The target is a peptidase C51 domain-containing protein from an unclassified Mesorhizobium.

Target sequence: MYMDGEEGPEWLWCAGFSFFILYQASYLLKQKAPMKSAVGVDTVVDRAKAAGNFLSEKDAKTTAGKARIRPGSFFLVRANPSHWSHMGIVSDAGDTTFNTCEGNSNDNGSSNGYEALERVRNYAGKDFVVWS

Starting minibinder sequence: MSLGEMIVLLFRFVKSLLRLGGPEARRKFADIAARLTRYFADEDDDDDDEEFTRVAAKFFPELMRLLAEVRRRRRRRRRRRRRR

Modelled complex:
């Protein structure tokens, strides 16, 4: 199965960064990591759905769904109904916005442009992976 | 400490490391992160907790060595700037 346009430093950096943090945190706590890493965000979604860990935008906007978005959850940026273009880590889920921890590249995947950022994002166009 | 709390703490630690260490530290970290992610993406489906621990243990020392390098370089730069 080919994911045209999925390969490249930019999405490896967003997924790779998120999974690196997840794995090292799990290692430091002597726990099994809750998800196997993937190099594509669409693959992460497939795995989350198969495991029952996927939380849609619609459900995230409900009280019960929002409560599942704990620090350390993943967020996913949906480009269209069958494709996700970016991902990162939720640090705090608020009522109308959430705080993020993200890896990204500023210049077509050059390591000189790689960044670790904290941002504030709204829930529009976002889905989640939850670990609870 | 919960997994979520450790994740956020570790992210912020890495963020600080990359900001203070500049382009070289960012390049080295990117290599570490890519190798770990690629390793598990290329693994077969029979991974277990012991293999995960063994692999993660290989990459944690690399991160710590990078931290030490960045801190050493920062201390040298601070001493040179005290004579302004």
């Amino acid at each position: 199965m080919y994911m045209d346009g999925e390969e490249g430093p930019e999405w490896l950096w967003c997924a790779g960064f998120s999974f690196f943090i997840l794995y090292q945190a799990s290692y430091l706590l002597k726990q099994k990591a809750p998800m196997k890493s993937a190099v594509g965000v669409d693959t992460v979604v497939d795995r989350a759905k198969a495991a029952g860990n996927f939380l849609s935008e619609k459900d995230a906007k409900t009280t019960a769904g929002k409560a599942r978005i704990r620090p350390g959850s993943f967020f996913l940026v949906r480009a269209n109904p069958s494709h996700w273009s970016h991902m990162g880590i939720v640090s705090d889920a608020g009522d109308t916005t959430f705080n993020t921890c993200e890896g990204n590249s500023n210049d077509n995947g050059s390591s000189n442009g790689y960044e670790a950022l904290e941002r504030v994002r709204n829930y529009a166009g976002k889905d989640f992976v939850v670990w609870s | 400490m919960s997994l979520g709390e450790m994740i956020v703490l570790l992210f912020r630690f890495v963020k600080s490391l990359l900001r203070l260490g500049g382009p070289e530290a960012r390049r080295k970290f990117a290599d570490i992160a890519a190798r770990l992610t690629r390793y598990f993406a290329d693994e077969d489906d029979d991974d277990d907790d012991e293999e995960f621990t063994r692999v993660a243990a290989k990459f944690f020392p690399e991160l710590m060595r990078l931290l030490a390098e960045v801190r050493r370089r920062r201390r040298r730069r601070r001493r040179r700037r005290r004579r302004r």

All structures, and every gain, loss or lack of change described here, are computed estimates rather than measurements.

The first candidate carries Leu10Glu in the binder's first helix, where leucine packs against target Ile21, Gln24 and Ala25. It ranks lower than the starting design, which remains the working design. Glutamate reaches target Leu28 but loses Ile21, and a charge is probably costly in this largely nonpolar patch.

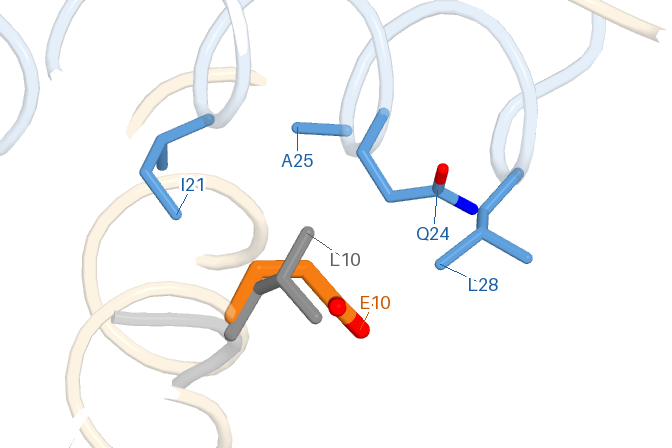
Leu10Glu, with the old side chain gray, the new one orange, and target Ile21, Gln24, Ala25 and Leu28 blue. Each close-up shows one of several predicted models, with close polar atoms joined by dashes; the text goes by what most predictions agree on, which may be fewer bonds.

Ala56Arg replaces a third-helix alanine that rests on target Tyr27 and forms a backbone hydrogen bond with target Gln24. The calculation disfavors it. Arginine keeps the Tyr27 contact but not the hydrogen bond, suggesting that a long side chain disturbs the close approach of the helices.

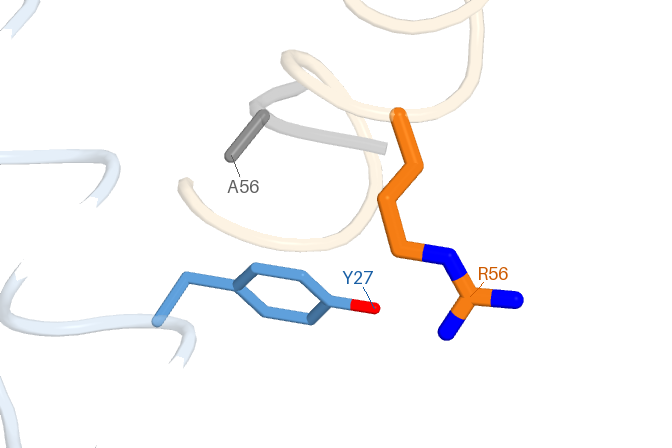
Ala56Arg beside target Tyr27, with the old binder laid onto the new pose.

Phe52Tyr adds a hydroxyl to a third-helix ring that contacts target Tyr23. The ranking is essentially unchanged, and phenylalanine stays. Tyrosine also touches target Lys32, Ala33 and Lys36, but these loop contacts bring no evident gain.

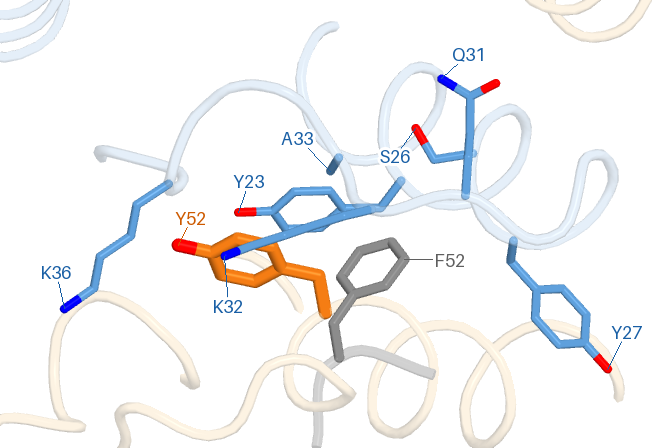
Phe52Tyr among target Tyr23, Lys32, Ala33, Lys36 and their neighbors.

In the first helix, Ile7Val shortens a side chain seated among target Ile21, Leu22, Ala25, Gly72 and Ile89. The prediction is about level, and the replacement is not kept. Valine reaches the same residues, so the smaller branched side chain apparently suffices.

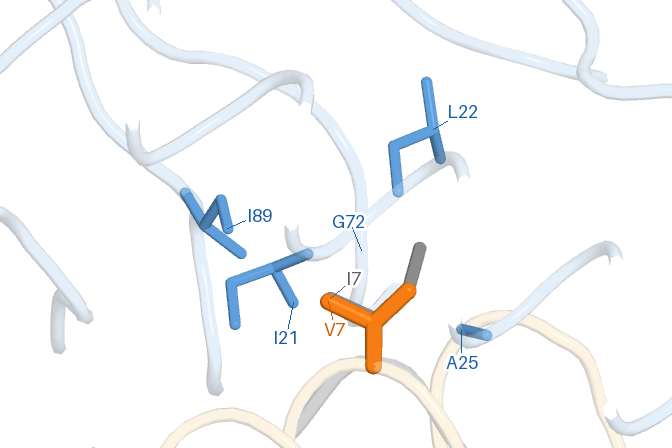
Ile7Val with target Ile21, Leu22, Ala25, Gly72 and Ile89.

Lys15Ile replaces a first-helix lysine that lies against target Ala116 and forms a salt bridge with target Glu118. The modelled interaction hardly changes, so lysine is retained. Isoleucine packs on target Ala116 and Leu117, which may offset the lost charge pair.

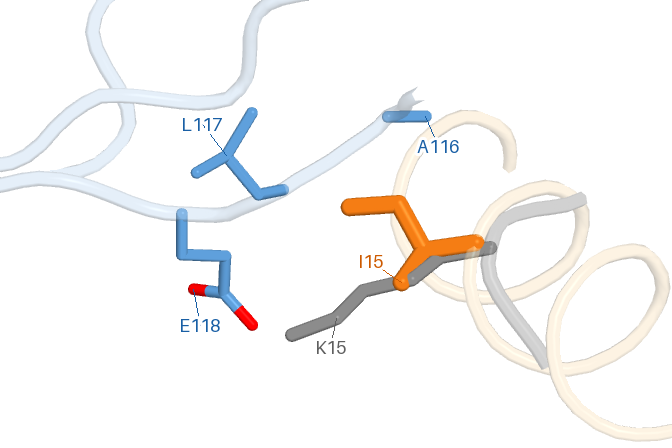
Lys15Ile beside target Ala116, Leu117 and Glu118.

The next candidate combines Met6Ile, Leu18Asn, Leu36Val and Ala56Arg. Met6 contacts target Ala25, Leu28 and Leu29, Leu18 grazes target Tyr114 and Ala116, Leu36 lies on target Phe20 and Tyr23, and Ala56 meets target Gln24 and Tyr27. It comes out far behind in the prediction. Ile6 loses target Leu28, Val36 loses target Tyr23, and Arg56 again lacks the hydrogen bond. Ala56Arg is unfavorable alone, and thinner packing may add to its cost.

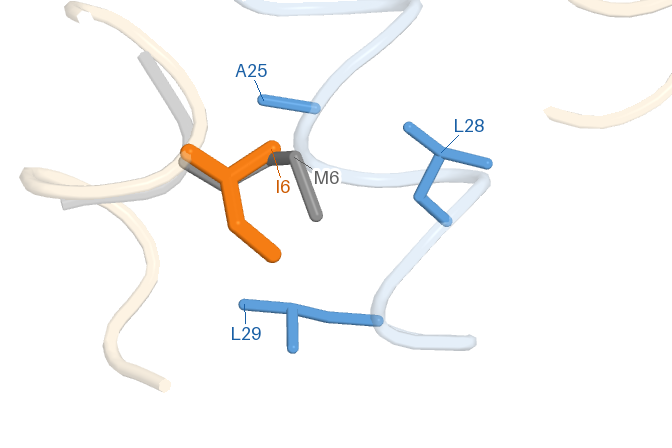
Met6Ile beside target Ala25, Leu28 and Leu29.

Phe52Ser removes the ring that touches target Tyr23. The candidate ranks about the same and is not adopted. Serine makes no lasting target contact, so this ring seems dispensable in the current design.

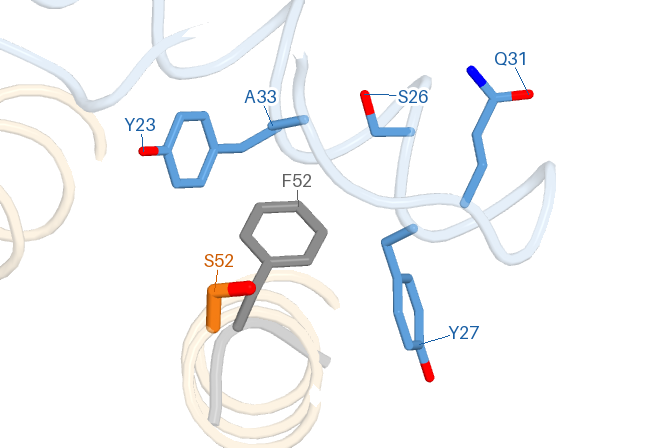
Phe52Ser with target Tyr23, Ser26, Tyr27, Gln31 and Ala33.

Arg81Gly falls in the arginine-rich end of the third helix, at a position with no persistent target contact. It is favored by the calculation and enters the working design. Glycine does not engage the target either, so the contacts leave the gain unexplained.

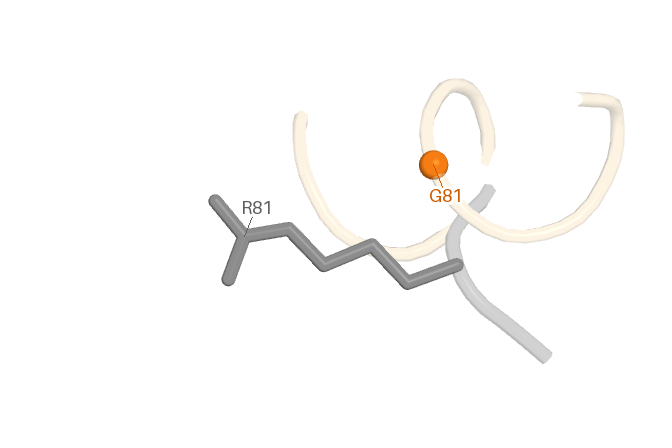
Arg81Gly, with no target residue close enough to be drawn.

Phe40Trp enlarges a second-helix ring that rests on target Tyr23. The modelled interaction gets weaker. Tryptophan keeps Tyr23 and adds target Lys36, so lost packing is not the explanation; the larger ring may fit less comfortably beside the target loop.

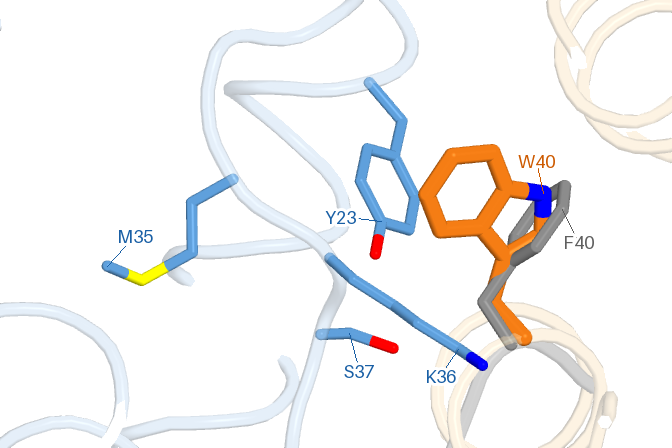
Phe40Trp with target Tyr23, Met35, Lys36 and Ser37.

Arg12Lys, Arg38Lys, Asp47Ile and Phe59Arg are made together. Arg12 packs and pairs with target Glu118, Arg38 lies on target Trp11, Asp47 has a backbone hydrogen bond with target Lys32, and Phe59 brushes target Phe20 and Gln24. The combination ranks much lower. Lys12 preserves the salt bridge, but the other interactions fade, and binder Ile32 also loses target Phe20. The cost may be cumulative and cannot be assigned to one replacement.

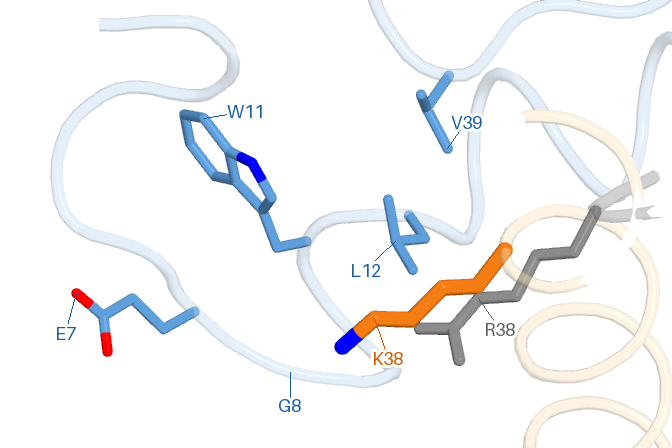
Arg38Lys near target Trp11, Leu12 and Val39.

Ala41Asn alters the loop after the second helix, where alanine touches target Ala38 and makes a backbone hydrogen bond with target Ser37. This candidate comes out behind in the prediction. Asparagine contacts target Ala38 and Val39 but loses the bond, possibly because its bulk displaces the backbone.

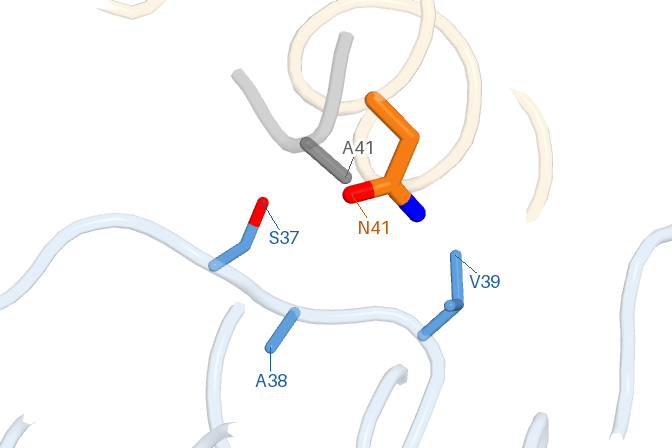
Ala41Asn beside target Ser37, Ala38 and Val39.

Another candidate joins Leu10Gln, Lys15Val, Leu18Tyr and Arg26Asp. Leu10 sits by target Ile21, Lys15 pairs with target Glu118, and Leu18 is peripheral. Arg26 packs on target Tyr114 and Glu115 and hydrogen bonds to the Tyr114 backbone. The calculation strongly disfavors this set. The binder shifts on the target, and Gln10 gains a hydrogen bond to target Gln24 but loses Ile21. Val15 cannot form the salt bridge, and Asp26 leaves the interface, perhaps repelled by target Glu115. A polar residue at position 10 is again suspect, though not isolated here.

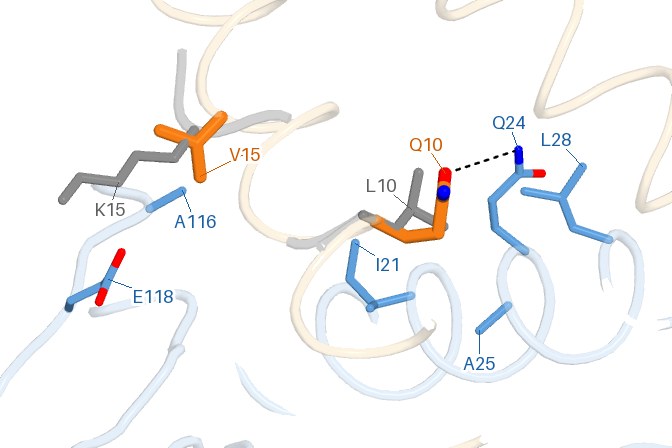
Leu10Gln and Lys15Val with target Ile21, Gln24, Ala25, Leu28, Ala116 and Glu118.

Ala56His puts a ring in place of the alanine next to target Gln24 and Tyr27. It ranks lower than the working design. Histidine contacts target Tyr23 and Tyr27 but, like arginine, loses the backbone hydrogen bond to Gln24. Both results suggest that this position needs a small residue.

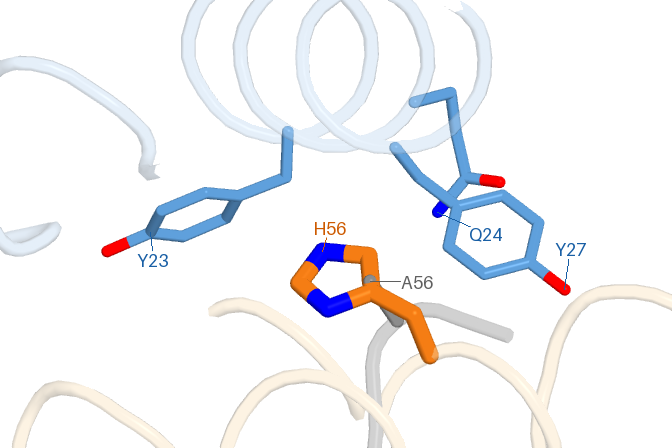
Ala56His beside target Tyr23, Gln24 and Tyr27.

Phe11Arg is combined with Arg27Gln, Ala34Lys and Phe40Leu. Phe11, on the first helix, nestles among target Phe17, Cys101, Glu102, Ala116, Leu117 and Glu118. Arg27 has no stable contact, Ala34 grazes target Leu12, and Phe40 lies on target Tyr23. The modelled interaction becomes much weaker. Arg11 forms a salt bridge with Glu118 but packs only on Cys101, while Leu40 keeps Tyr23, and Gln27 and Lys34 make little or no contact. Emptying the aromatic site is the likeliest cause, although the replacements are not separated.

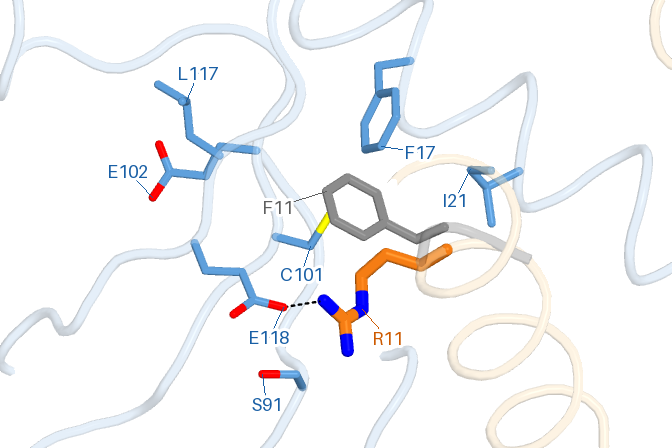
Phe11Arg among target Phe17, Cys101, Glu102, Leu117 and Glu118.

Phe60Trp enlarges a third-helix side chain lying on target Tyr27 and Leu28. The calculation shows no clear preference, and phenylalanine remains. Tryptophan keeps both contacts and adds target Gln24, so there appears to be room for it but little to gain.

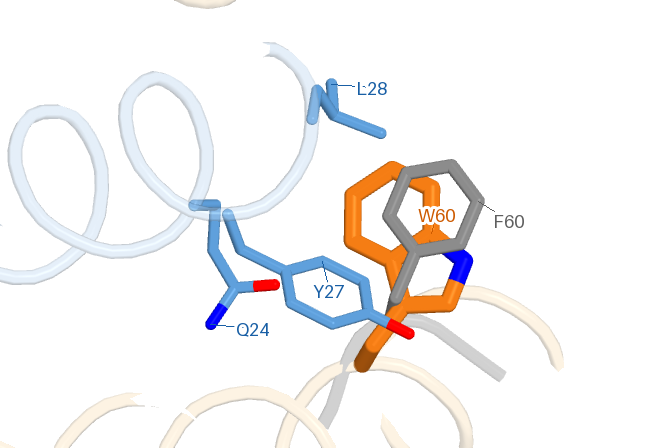
Phe60Trp with target Gln24, Tyr27 and Leu28.

Arg27Phe, Phe29Leu, Ala33Met and Leu36Val all lie in the second helix. Arg27 is not steadily engaged, Phe29 contacts target Trp13, Phe17 and Phe20, Ala33 touches target Phe20, and Leu36 spans target Phe20 and Tyr23. The candidate is disfavored by the calculation. Leu29 and Val36 keep only Phe20, and Phe27 finds no partner. Met33 extends to target Trp13 and Phe17, which apparently does not compensate for the packing lost around it.

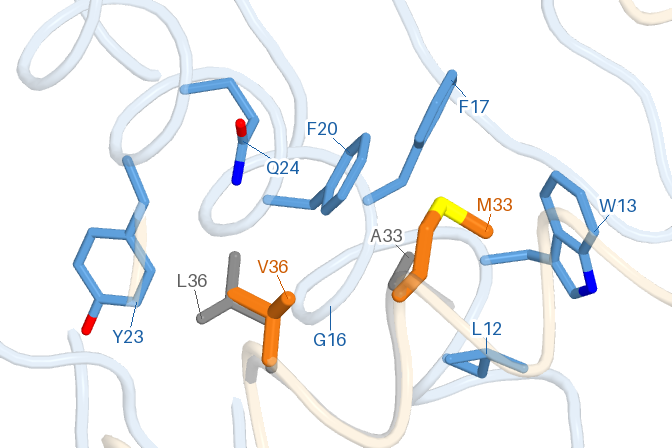
Ala33Met and Leu36Val with target Trp13, Phe17, Phe20 and Tyr23.

A further candidate carries Ala34Met, Leu36Thr, Thr53Asp and Phe60His. Ala34 only skims target Leu12, Leu36 packs on target Phe20 and Tyr23, Thr53 touches target Tyr27, and Phe60 covers target Tyr27 and Leu28. It comes out ahead in the prediction, and all four replacements join Arg81Gly in the working design.

Met34 reaches target Pro9, Leu12, Trp13 and Tyr114. Thr36 keeps the leucine's contacts and adds target Phe19 and a backbone hydrogen bond with target Ser37. Asp53 stays on Tyr27, and His60 trades packing for a hydrogen bond to target Gln24. Binder Thr37 also gains a bond to the target Leu12 backbone. Closer seating of the second helix is a plausible reason, but no single replacement can be credited.

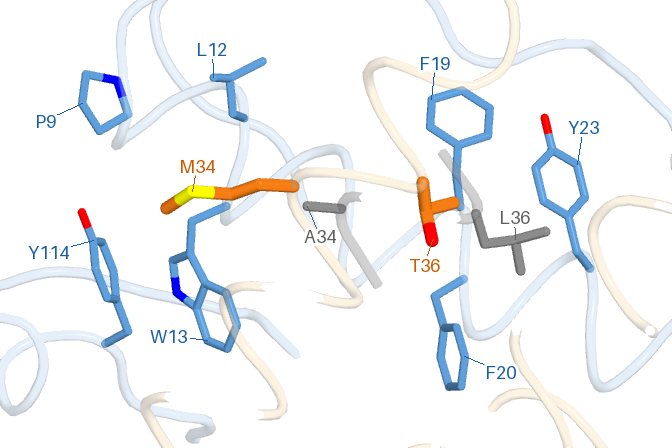
Leu36Thr and Ala34Met with target Pro9, Leu12, Trp13, Phe19, Phe20, Tyr23 and Tyr114.

Leu10Asp, Leu18Gln, Arg26Leu and Phe52His are then introduced. Leu10 contacts target Ile21, Gln24, Ala25 and Leu28, while Leu18 and Arg26 now touch the target only lightly. Phe52 lies between target Tyr23 and the loop from Lys32 to Lys36. The result ranks far lower. Gln18 and Asp10 hydrogen bond to the target backbone, and Leu26 packs on target Tyr114 and Glu115. However, Asp10 packs only on Ile21, His52 keeps only Tyr23, and binder Arg12 loses its salt bridge with target Glu118. Since position 52 tolerated serine earlier, the charge at position 10 is the more probable contributor.

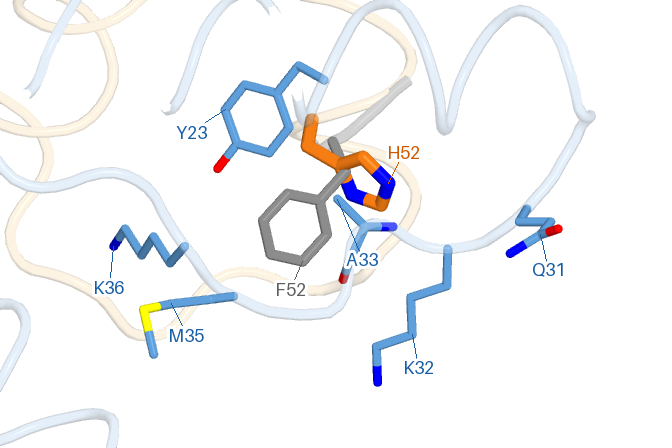
Phe52His with target Tyr23, Lys32, Ala33, Met35 and Lys36.

Met34Arg, Thr36Leu, Thr37Met and Leu63Phe form another candidate. Met34 fills the patch around target Trp13, and both threonines make backbone hydrogen bonds with target Ser37. Thr37 also bonds to the backbone of target Leu12 and Gly16, and Leu63 touches target Phe20. The modelled interaction weakens. Arg34 retains only Leu12, while Phe63 stays on Phe20. Leu36 and Met37 pack against the target but lose the threonines' hydrogen bonds. Nonpolar bulk seems a poor substitute for those bonds, though the reduced packing at position 34 could matter as well.

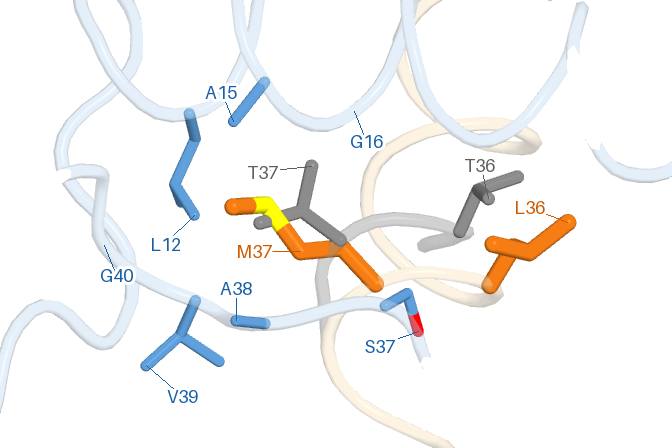
Thr37Met and Thr36Leu near target Leu12, Ala15, Gly16, Ser37 and Val39.

The best design overall carries Ala34Met, Leu36Thr, Thr53Asp, Phe60His and Arg81Gly. It ranks far higher than the starting design, and its interface is predicted with confidence.

Final sequence: MSLGEMIVLLFRFVKSLLRLGGPEARRKFADIAMRTTRYFADEDDDDDDEEFDRVAAKFHPELMRLLAEVRRRRRRRRRRGRRR

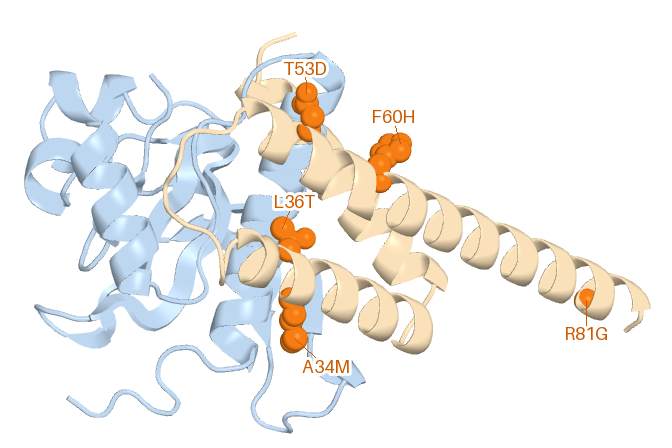
The final complex, with the target pale blue, the binder pale orange, and side chains that differ from the start as orange spheres.

The predictions favor a binder that covers the target helix running from Phe17 to Leu29 with nonpolar side chains. On the binder's first helix, Leu3, Met6, Ile7 and Leu10 supply that cover, with valine tolerated at position 7. Binder Phe11 fills the site between target Phe17 and the neighboring strands, and binder Arg12 and Lys15 pair with target Glu118, although isoleucine can stand in at position 15.

On the second helix, the favored arrangement places Phe29 and Met34 against the aromatic surface around target Trp13, with Thr36 and Thr37 providing hydrogen bonds and Phe40 resting on target Tyr23. Small residues are preferred at binder positions 41 and 56, where the backbone approaches the target. Positions 52 and 60 are more permissive, and His60 offers a hydrogen bond to target Gln24. The calculations argue against charged or polar residues at position 10, bulk at 41 or 56, and tryptophan at 40. Less directly, they also argue against giving up the rings at 11 and 29 or the hydrogen bonds at 36 and 37.